Designing a minibinder for molybdopterin-guanine dinucleotide biosynthesis protein B

A tryptophan in a loop is the landmark of this site on archaeal molybdopterin-guanine dinucleotide biosynthesis protein B. Near it lie a beta strand and a helix of the target, faced by a 68-residue binder with three strands and a helix. All structures and binding effects described here come from computer modelling, not from experiments.

Target sequence: MKAISVVGPHKSGKTTLVTALVRALAEHGRVGTIKHMPGHPMDQGDTGRHFQVGASVVMGLGQACMRLCREWTLESALQDLEESGMDYAIVEGFKNSALPKIVLGGIKVTNAVRELNVSQLDEDTVKELAEMVMQMEDY

Starting binder: SEYDLKDLRARGYLYLISPDRVRFVVYFEDPGGNITIYVFDIPFSPDIEEVAEELAEEAYEELVEQLQ

This is the structural model for those sequences.
């Protein structure tokens, strides 16, 4: 499985790039995505309490949540994706991971393999990034 | 072709990462077998399961919008 992270500050175009890259890679294999949600509004005590929407989906989740003897890590999630038959794993965030990284917004990270701005995204650039991911060594 | 994206299969997990911090992880599987994982790092609260349910609903809505 090929694995890469897209990192950058808030509103740097991470989701735009991840969405485009996933669509391009989906033509060539199964794609898993991992999205880190740091500093979510609920973390600030902001309660957009909508208890009535999607109750059947949430009840299914509640049945699975109570078995917590093992730590979850990015590495364990990548293993789950690989065991599930994903050919590619595209991670949004986790800037401090050891993964190869596509860097938006000029932040400094380890293992940066490409740096760009979201304004540089066009069809040819996305295709080039997808081809780069396909040629990476397995995770 | 258009899918009924309401058929996403979901699994959620709560992890206590410190005395006052929780990691909520939710897996979505689409009919094609593609998996999307959302990771929320949130403060612990007595109503943490209700908070997790709201986050899962929000993540579901975001994912459905992306898959259109």
């Amino acid at each position: 499985m090929k694995a890469i992270s897209v990192v950058g500050p808030h509103k740097s175009g991470k989701t735009t790039l991840v969405t485009a890259l996933v669509r391009a890679l989906a033509e060539h294999g199964r794609v898993g995505t991992i999205k880190h949600m740091p500093g979510h509004p609920m973390d600030q005590g902001d309660t957009g309490r909508h208890f009535q929407v999607g109750a059947s989906v949430v009840m299914g989740l509640g049945q699975a949540c109570m078995r917590l003897c093992r730590e979850w890590t990015l590495e364990s999630a990548l293993q789950d994706l690989e065991e599930s038959g994903m050919d590619y794993a595209i991670v949004e965030g986790f800037k401090n991971s050891a993964l190869p990284k596509i860097v938006l917004g000029g932040i400094k990270v380890t293992n940066a393999v490409r740096e760009l701005n979201v304004s540089q995204l066009d069809e040819d650039t996305v295709k080039e990034l997808a081809e780069m991911v396909m040629q990476m060594e397995d995770y | 072709s258009e899918y009924d994206l309401k058929d996403l299969r979901a699994r959620g997990y709560l992890y206590l990462i410190s005395p006052d911090r929780v990691r909520f992880v939710v897996y979505f599987e689409d009919p094609g077998g593609n998996i999307t994982i959302y990771v929320f790092d949130i403060p612990f609260s007595p109503d943490i399961e209700e908070v997790a349910e709201e986050l899962a609903e929000e993540a579901y809505e975001e994912l459905v919008e992306q898959l259109q």

The tryptophan is the target's W72, and the binder's Y15, R23, V25, Y27 and V39 gather around it. The binder's third strand forms backbone hydrogen bonds with the target's T33, K35 and M37. Each candidate alters the template, the best design so far, and is compared with it.

What do A10F and Y13K do in the binder's first strand? A10 grazes the target's V57 and L61, while Y13 brushes A64, C65 and L68. The candidate ranks worse. Neither new side chain finds a lasting partner, the binder moves, and its Y15 loses contact with the target's E71. Either change could be responsible.

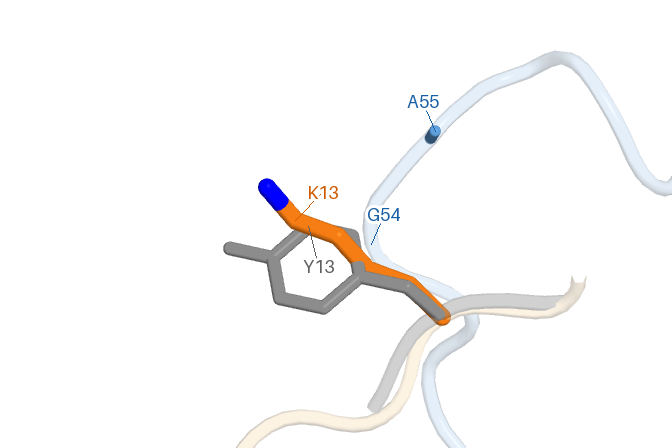
Y13K near the target's G54 and A55, with the old binder laid onto the new pose; the old side chain is gray, the new one orange and target residues blue. The close-ups each come from a single predicted structure, whose polar contacts are dashed; the text counts only contacts that most of the models share.

How does R11L fare in the same strand? The binder's R11 has only a glancing contact with the target's L61. The change is predicted to weaken binding. Leucine merely skims the target's C65, and as the binder resettles it gains contacts with F51 and D80 but loses that of its V39 with F94. A hydrophobic side chain seems to find little to bury here.

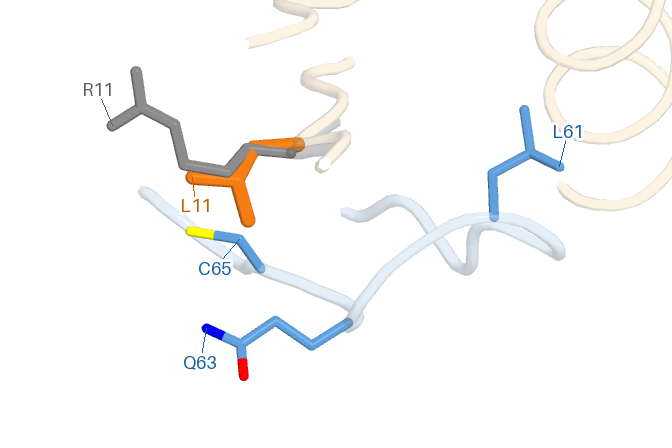
R11L with the target's L61, Q63 and C65.

What follows from G33M, at the start of the third strand? The binder's glycine lies lightly against the target's M86. The predicted effect is negative. Methionine rests on the target's R30, and the repositioned binder adds contacts with V31 and T33. These gains do not explain the result, though glycine may allow a backbone shape that methionine resists.

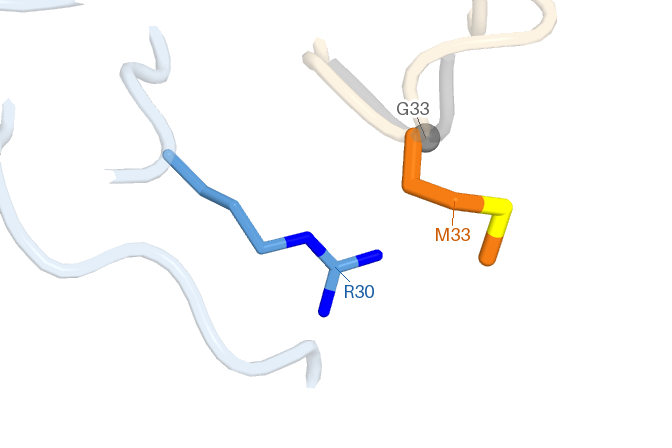
G33M with the target's R30.

What happens with G12Y in the first strand and E57L in the helix? The binder's G12 makes a backbone hydrogen bond with the target's C65, and E57 brushes H50, F51 and G54. Predicted binding is about the same, so the template stays. In an altered pose, tyrosine leans on the target's L61 and A64 while leucine has no regular partner. The new packing may offset the lost hydrogen bond.

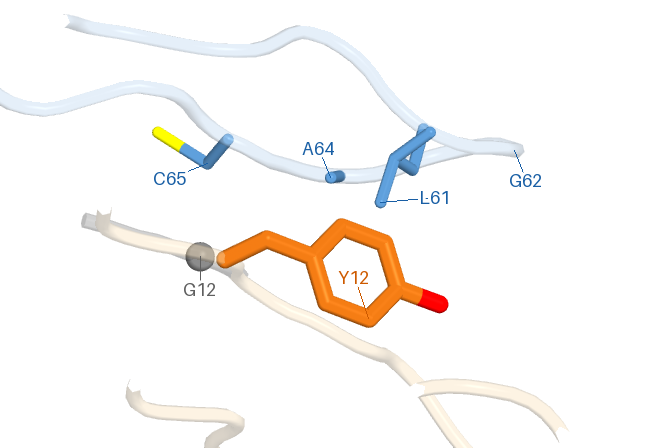
G12Y with the target's L61, G62, A64 and C65.

How do D47E and L55P affect the binder? Its loop residue D47 has no lasting target contact, whereas L55, in the helix, sits against the target's H40. The pair is expected to reduce affinity. Neither replacement engages the target, and hydrogen bonds from the binder's Y27 to W72 and Q66 to R23 disappear, despite new helix contacts with H50 and F51. Proline is the likelier cause, since it removes the leucine's packing and tends to distort helices.

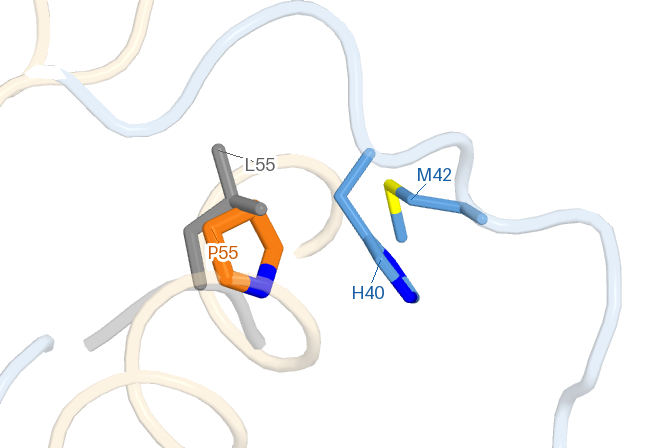
L55P with the target's H40 and M42.

What comes of I37Y in the third strand, together with E50L in the helix? The binder's I37 hydrogen-bonds through its backbone to the target's T33 and K35, and its side chain nestles against I34 and L81. E50 has no regular partner. This candidate ranks far worse. The binder can no longer be placed reliably, so its new contacts are unknown. Tyrosine may be too bulky for the isoleucine's space, although E50L could contribute.

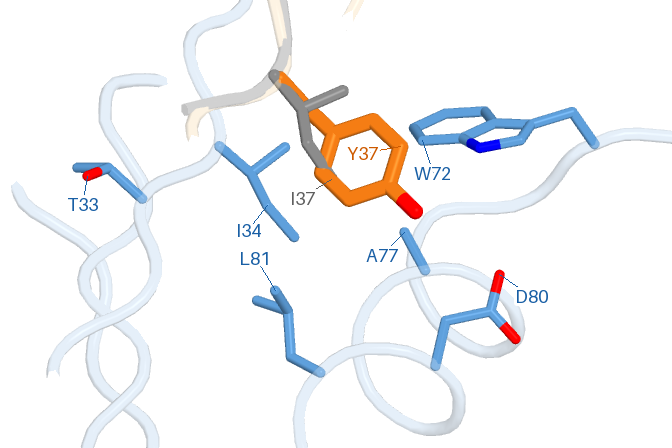
I37Y with the target's T33, I34, W72, A77, D80 and L81.

And I37H by itself? It replaces the same isoleucine, which lies against the target's I34 and L81. The change is predicted to weaken binding greatly, and again no trustworthy arrangement emerges. Changing this position alone is therefore enough for a large predicted loss. Both substitutes are rings with polar groups, which suggests that the spot suits a compact aliphatic side chain.

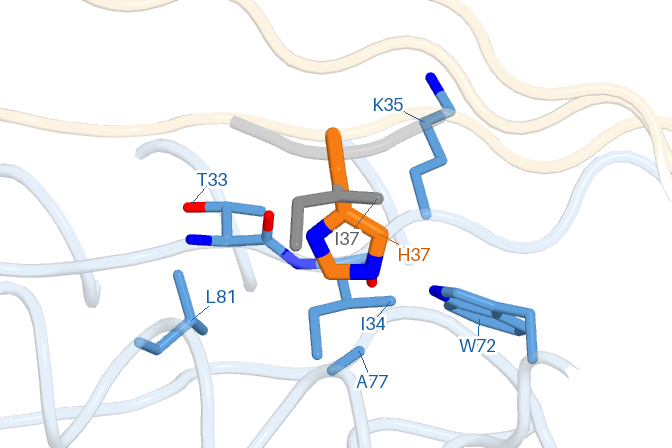
I37H laid onto the earlier design's pose, with the target's T33, I34, K35, W72, A77 and L81.

What is the effect of R11N with Y27R? The binder's R11 grazes the target's L61, and Y27, in the second strand, hydrogen-bonds to W72 and D80. The ranking hardly moves, and the template is kept. The binder adjusts its position, with asparagine unengaged and the new arginine forming a salt bridge to the target's D80 and a hydrogen bond to S84. One set of polar contacts may simply stand in for another.

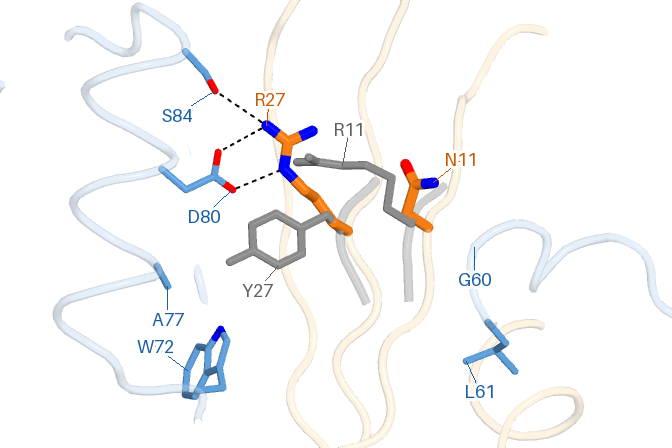
Y27R and R11N with the target's G60, L61, W72, A77, D80 and S84.

How do Y13H and Y15E play out in the first strand? The binder's Y13 skims the target's A64, C65 and L68, while Y15 lies across R70, E71 and W72. Together they are expected to reduce affinity. Histidine only brushes W72. Glutamate keeps contact with E71 and W72 and hydrogen-bonds to the W72 backbone, but loses R70. The binder also moves, breaking the hydrogen bond from its E58 to the target's H40. Trading an aromatic ring for a negative charge beside E71 may be part of the cost.

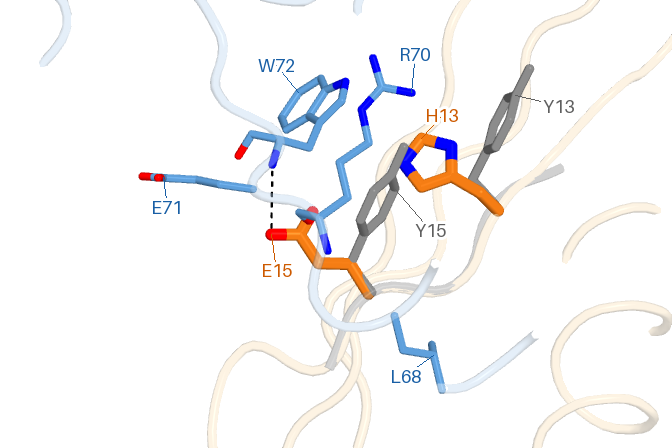
Y15E and Y13H with the target's L68, R70, E71 and W72, the old binder laid onto the new pose.

What about E54H and E57L, both in the helix? The binder's E54 grazes the target's M42, and E57 lightly meets H50, F51 and G54. The predicted effect is neutral, and neither is kept. The binder settles differently, leaving histidine without a partner and leucine just reaching the target's V57. These positions appear peripheral.

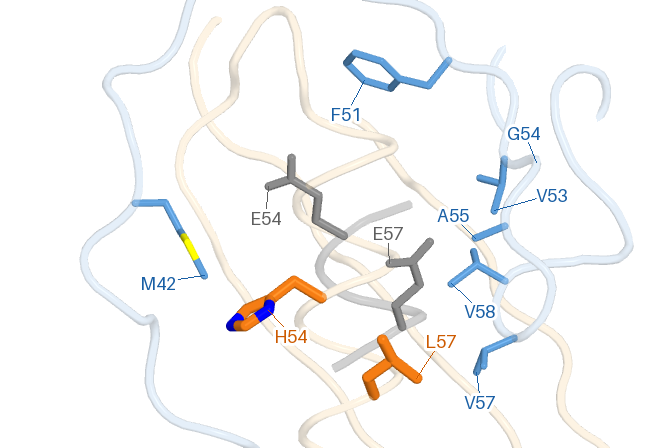
E57L and E54H with the target's M42, F51, V53, G54, A55, V57 and V58.

What does the charge reversal E61K do? This helix residue of the binder has no lasting contact with the target. Expected affinity is essentially unchanged, so the template stands. Lysine is equally unengaged, although the binder moves and its Y15 parts from the target's E71. Charge probably matters little this far from the target.

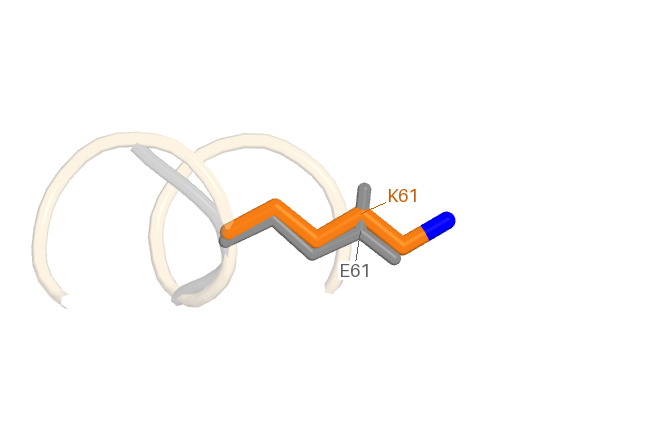
E61K, with the old binder laid onto the new pose and no target residue close enough to draw.

How does F40A fare in the third strand? The binder's phenylalanine rests against the target's M37 and H40. The change is predicted to strengthen binding, and this candidate becomes the template. Alanine still touches both residues. The binder reseats, bringing its L14 against the target's V57, F24 against M37 and Y27 against D80. It gives up the contact of V39 with F94 and the hydrogen bonds from D41 to H36 and E58 to H40. The smaller side chain plausibly allows a better overall fit around M37.

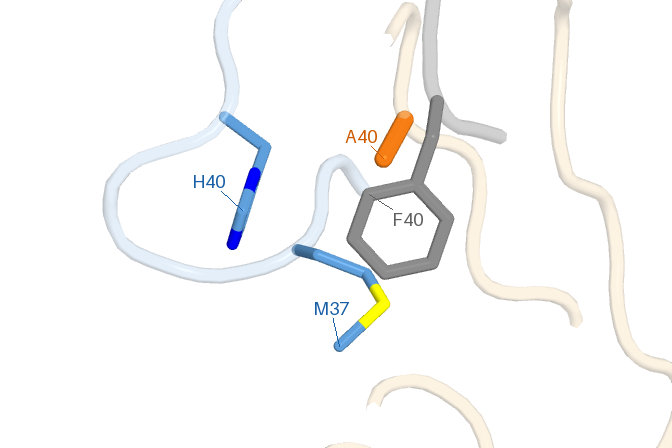
F40A with the target's M37 and H40.

With A40 in place, what does R21N do? The binder's R21, in the second strand, forms a salt bridge with the target's D43. The candidate ranks about level, and the change is dropped. Asparagine finds no partner, and the binder loses contacts with the target's L61 and M37, but its D41 also stops crowding the like-charged D43. The salt bridge seems to be worth little on balance.

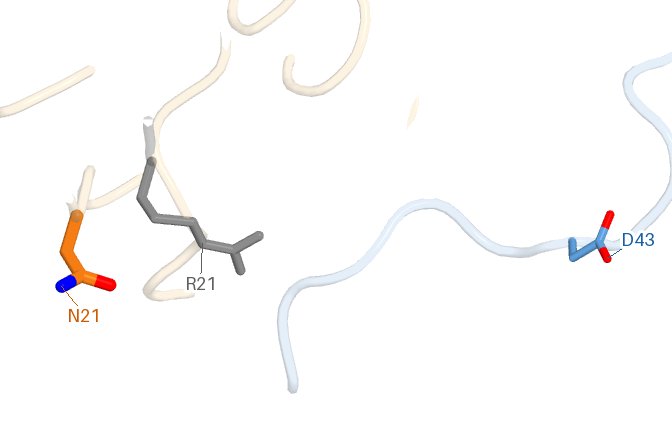
R21N with the target's D43.

What results from S45T in a loop and E62D in the helix? The binder's S45 is free of the target, and E62 now lies against the target's P38. The pair is expected to enhance affinity, and both join the template. Threonine remains unengaged, while aspartate keeps P38 and forms a salt bridge with the target's K35, as E62 did in the starting design. Contacts with L61, F51 and M37 lapse elsewhere. The shorter acid may meet the lysine better in this pose, though neither change is tested alone.

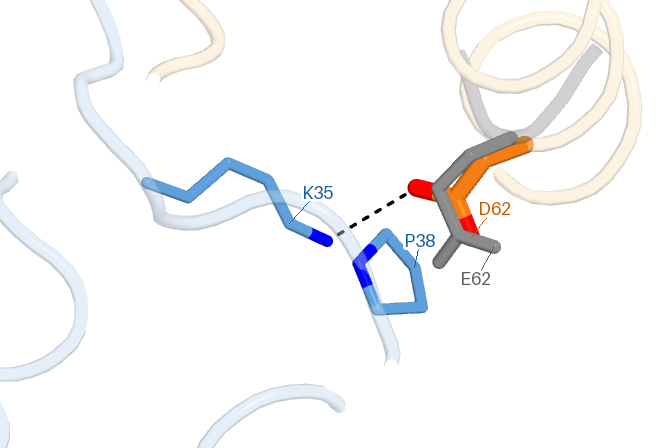
E62D with the target's K35 and P38.

How does the first strand respond to Y13P and L16Q? The binder's Y13 now brushes the target's M66, and L16 grazes V53. The predicted effect is negative. Proline skims the target's C65 and C69, glutamine has no partner, and the binder's D41 loses its hold on D43. Proline may disturb the strand, or glutamine may suit the nonpolar V53 poorly.

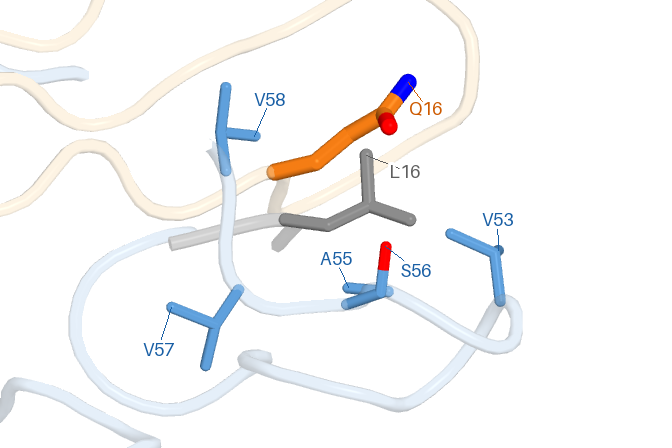
L16Q with the target's V53, A55, S56, V57 and V58.

What happens when R21L is paired with T36F? The binder's R21 bridges to the target's D43, and T36, in the third strand, only just reaches T33. This candidate ranks better, and both changes are carried forward. Leucine has no steady partner, while phenylalanine lies against the target's T33. The binder's P19 regains F51, F24 regains M37, and Q66 trades a backbone hydrogen bond to the target's R23 for a hydrogen bond to T19. Since losing the salt bridge was neutral with asparagine, the added aromatic packing is a plausible cause, but leucine may also help.

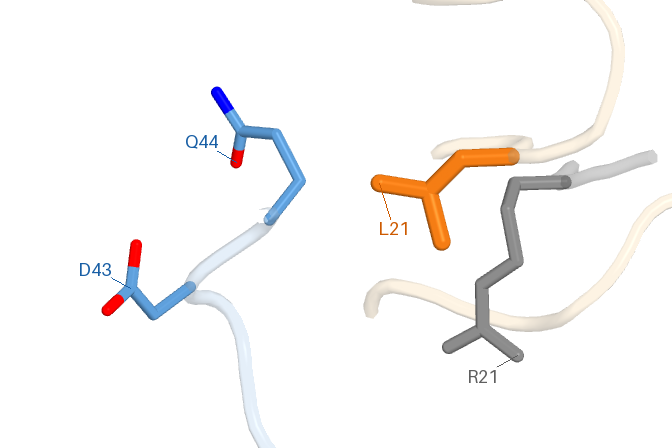
R21L with the target's D43 and Q44.

That candidate is the best overall. It carries R21L, T36F, F40A, S45T and E62D, ranks far better than the starting design, and has a confidently predicted interface.

Final binder: SEYDLKDLRARGYLYLISPDLVRFVVYFEDPGGNIFIYVADIPFTPDIEEVAEELAEEAYEDLVEQLQ

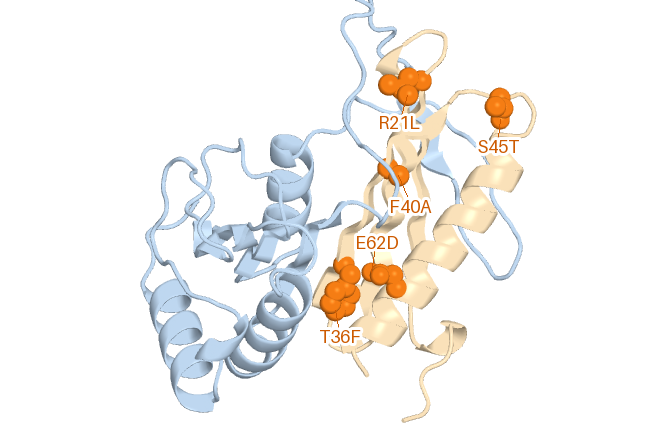
The whole final complex, with the target pale blue, the binder pale orange and side chains that differ from the start as orange spheres.

The predictions favor a binder whose third strand pairs with the target's backbone from V31 to M37. Along that strand they favor isoleucine at position 37 against the target's I34 and L81, a small residue at 40 beside M37 and H40, and possibly an aromatic ring at 36 over T33. Around the target's W72, the best design keeps Y15, R23, V25 and V39, with a hydrogen-bond donor at 27 facing D80. Its helix offers leucine at 55 to M37 and H40, and aspartate at 62 to K35.

The predictions argue most strongly against polar rings at binder position 37. They also disfavor methionine at 33, leucine at 11 and, on the weaker evidence of paired changes, an acid at 15 and proline at 13 or 55. The charges at binder positions 54, 57 and 61, like the salt bridge from position 21, appear dispensable.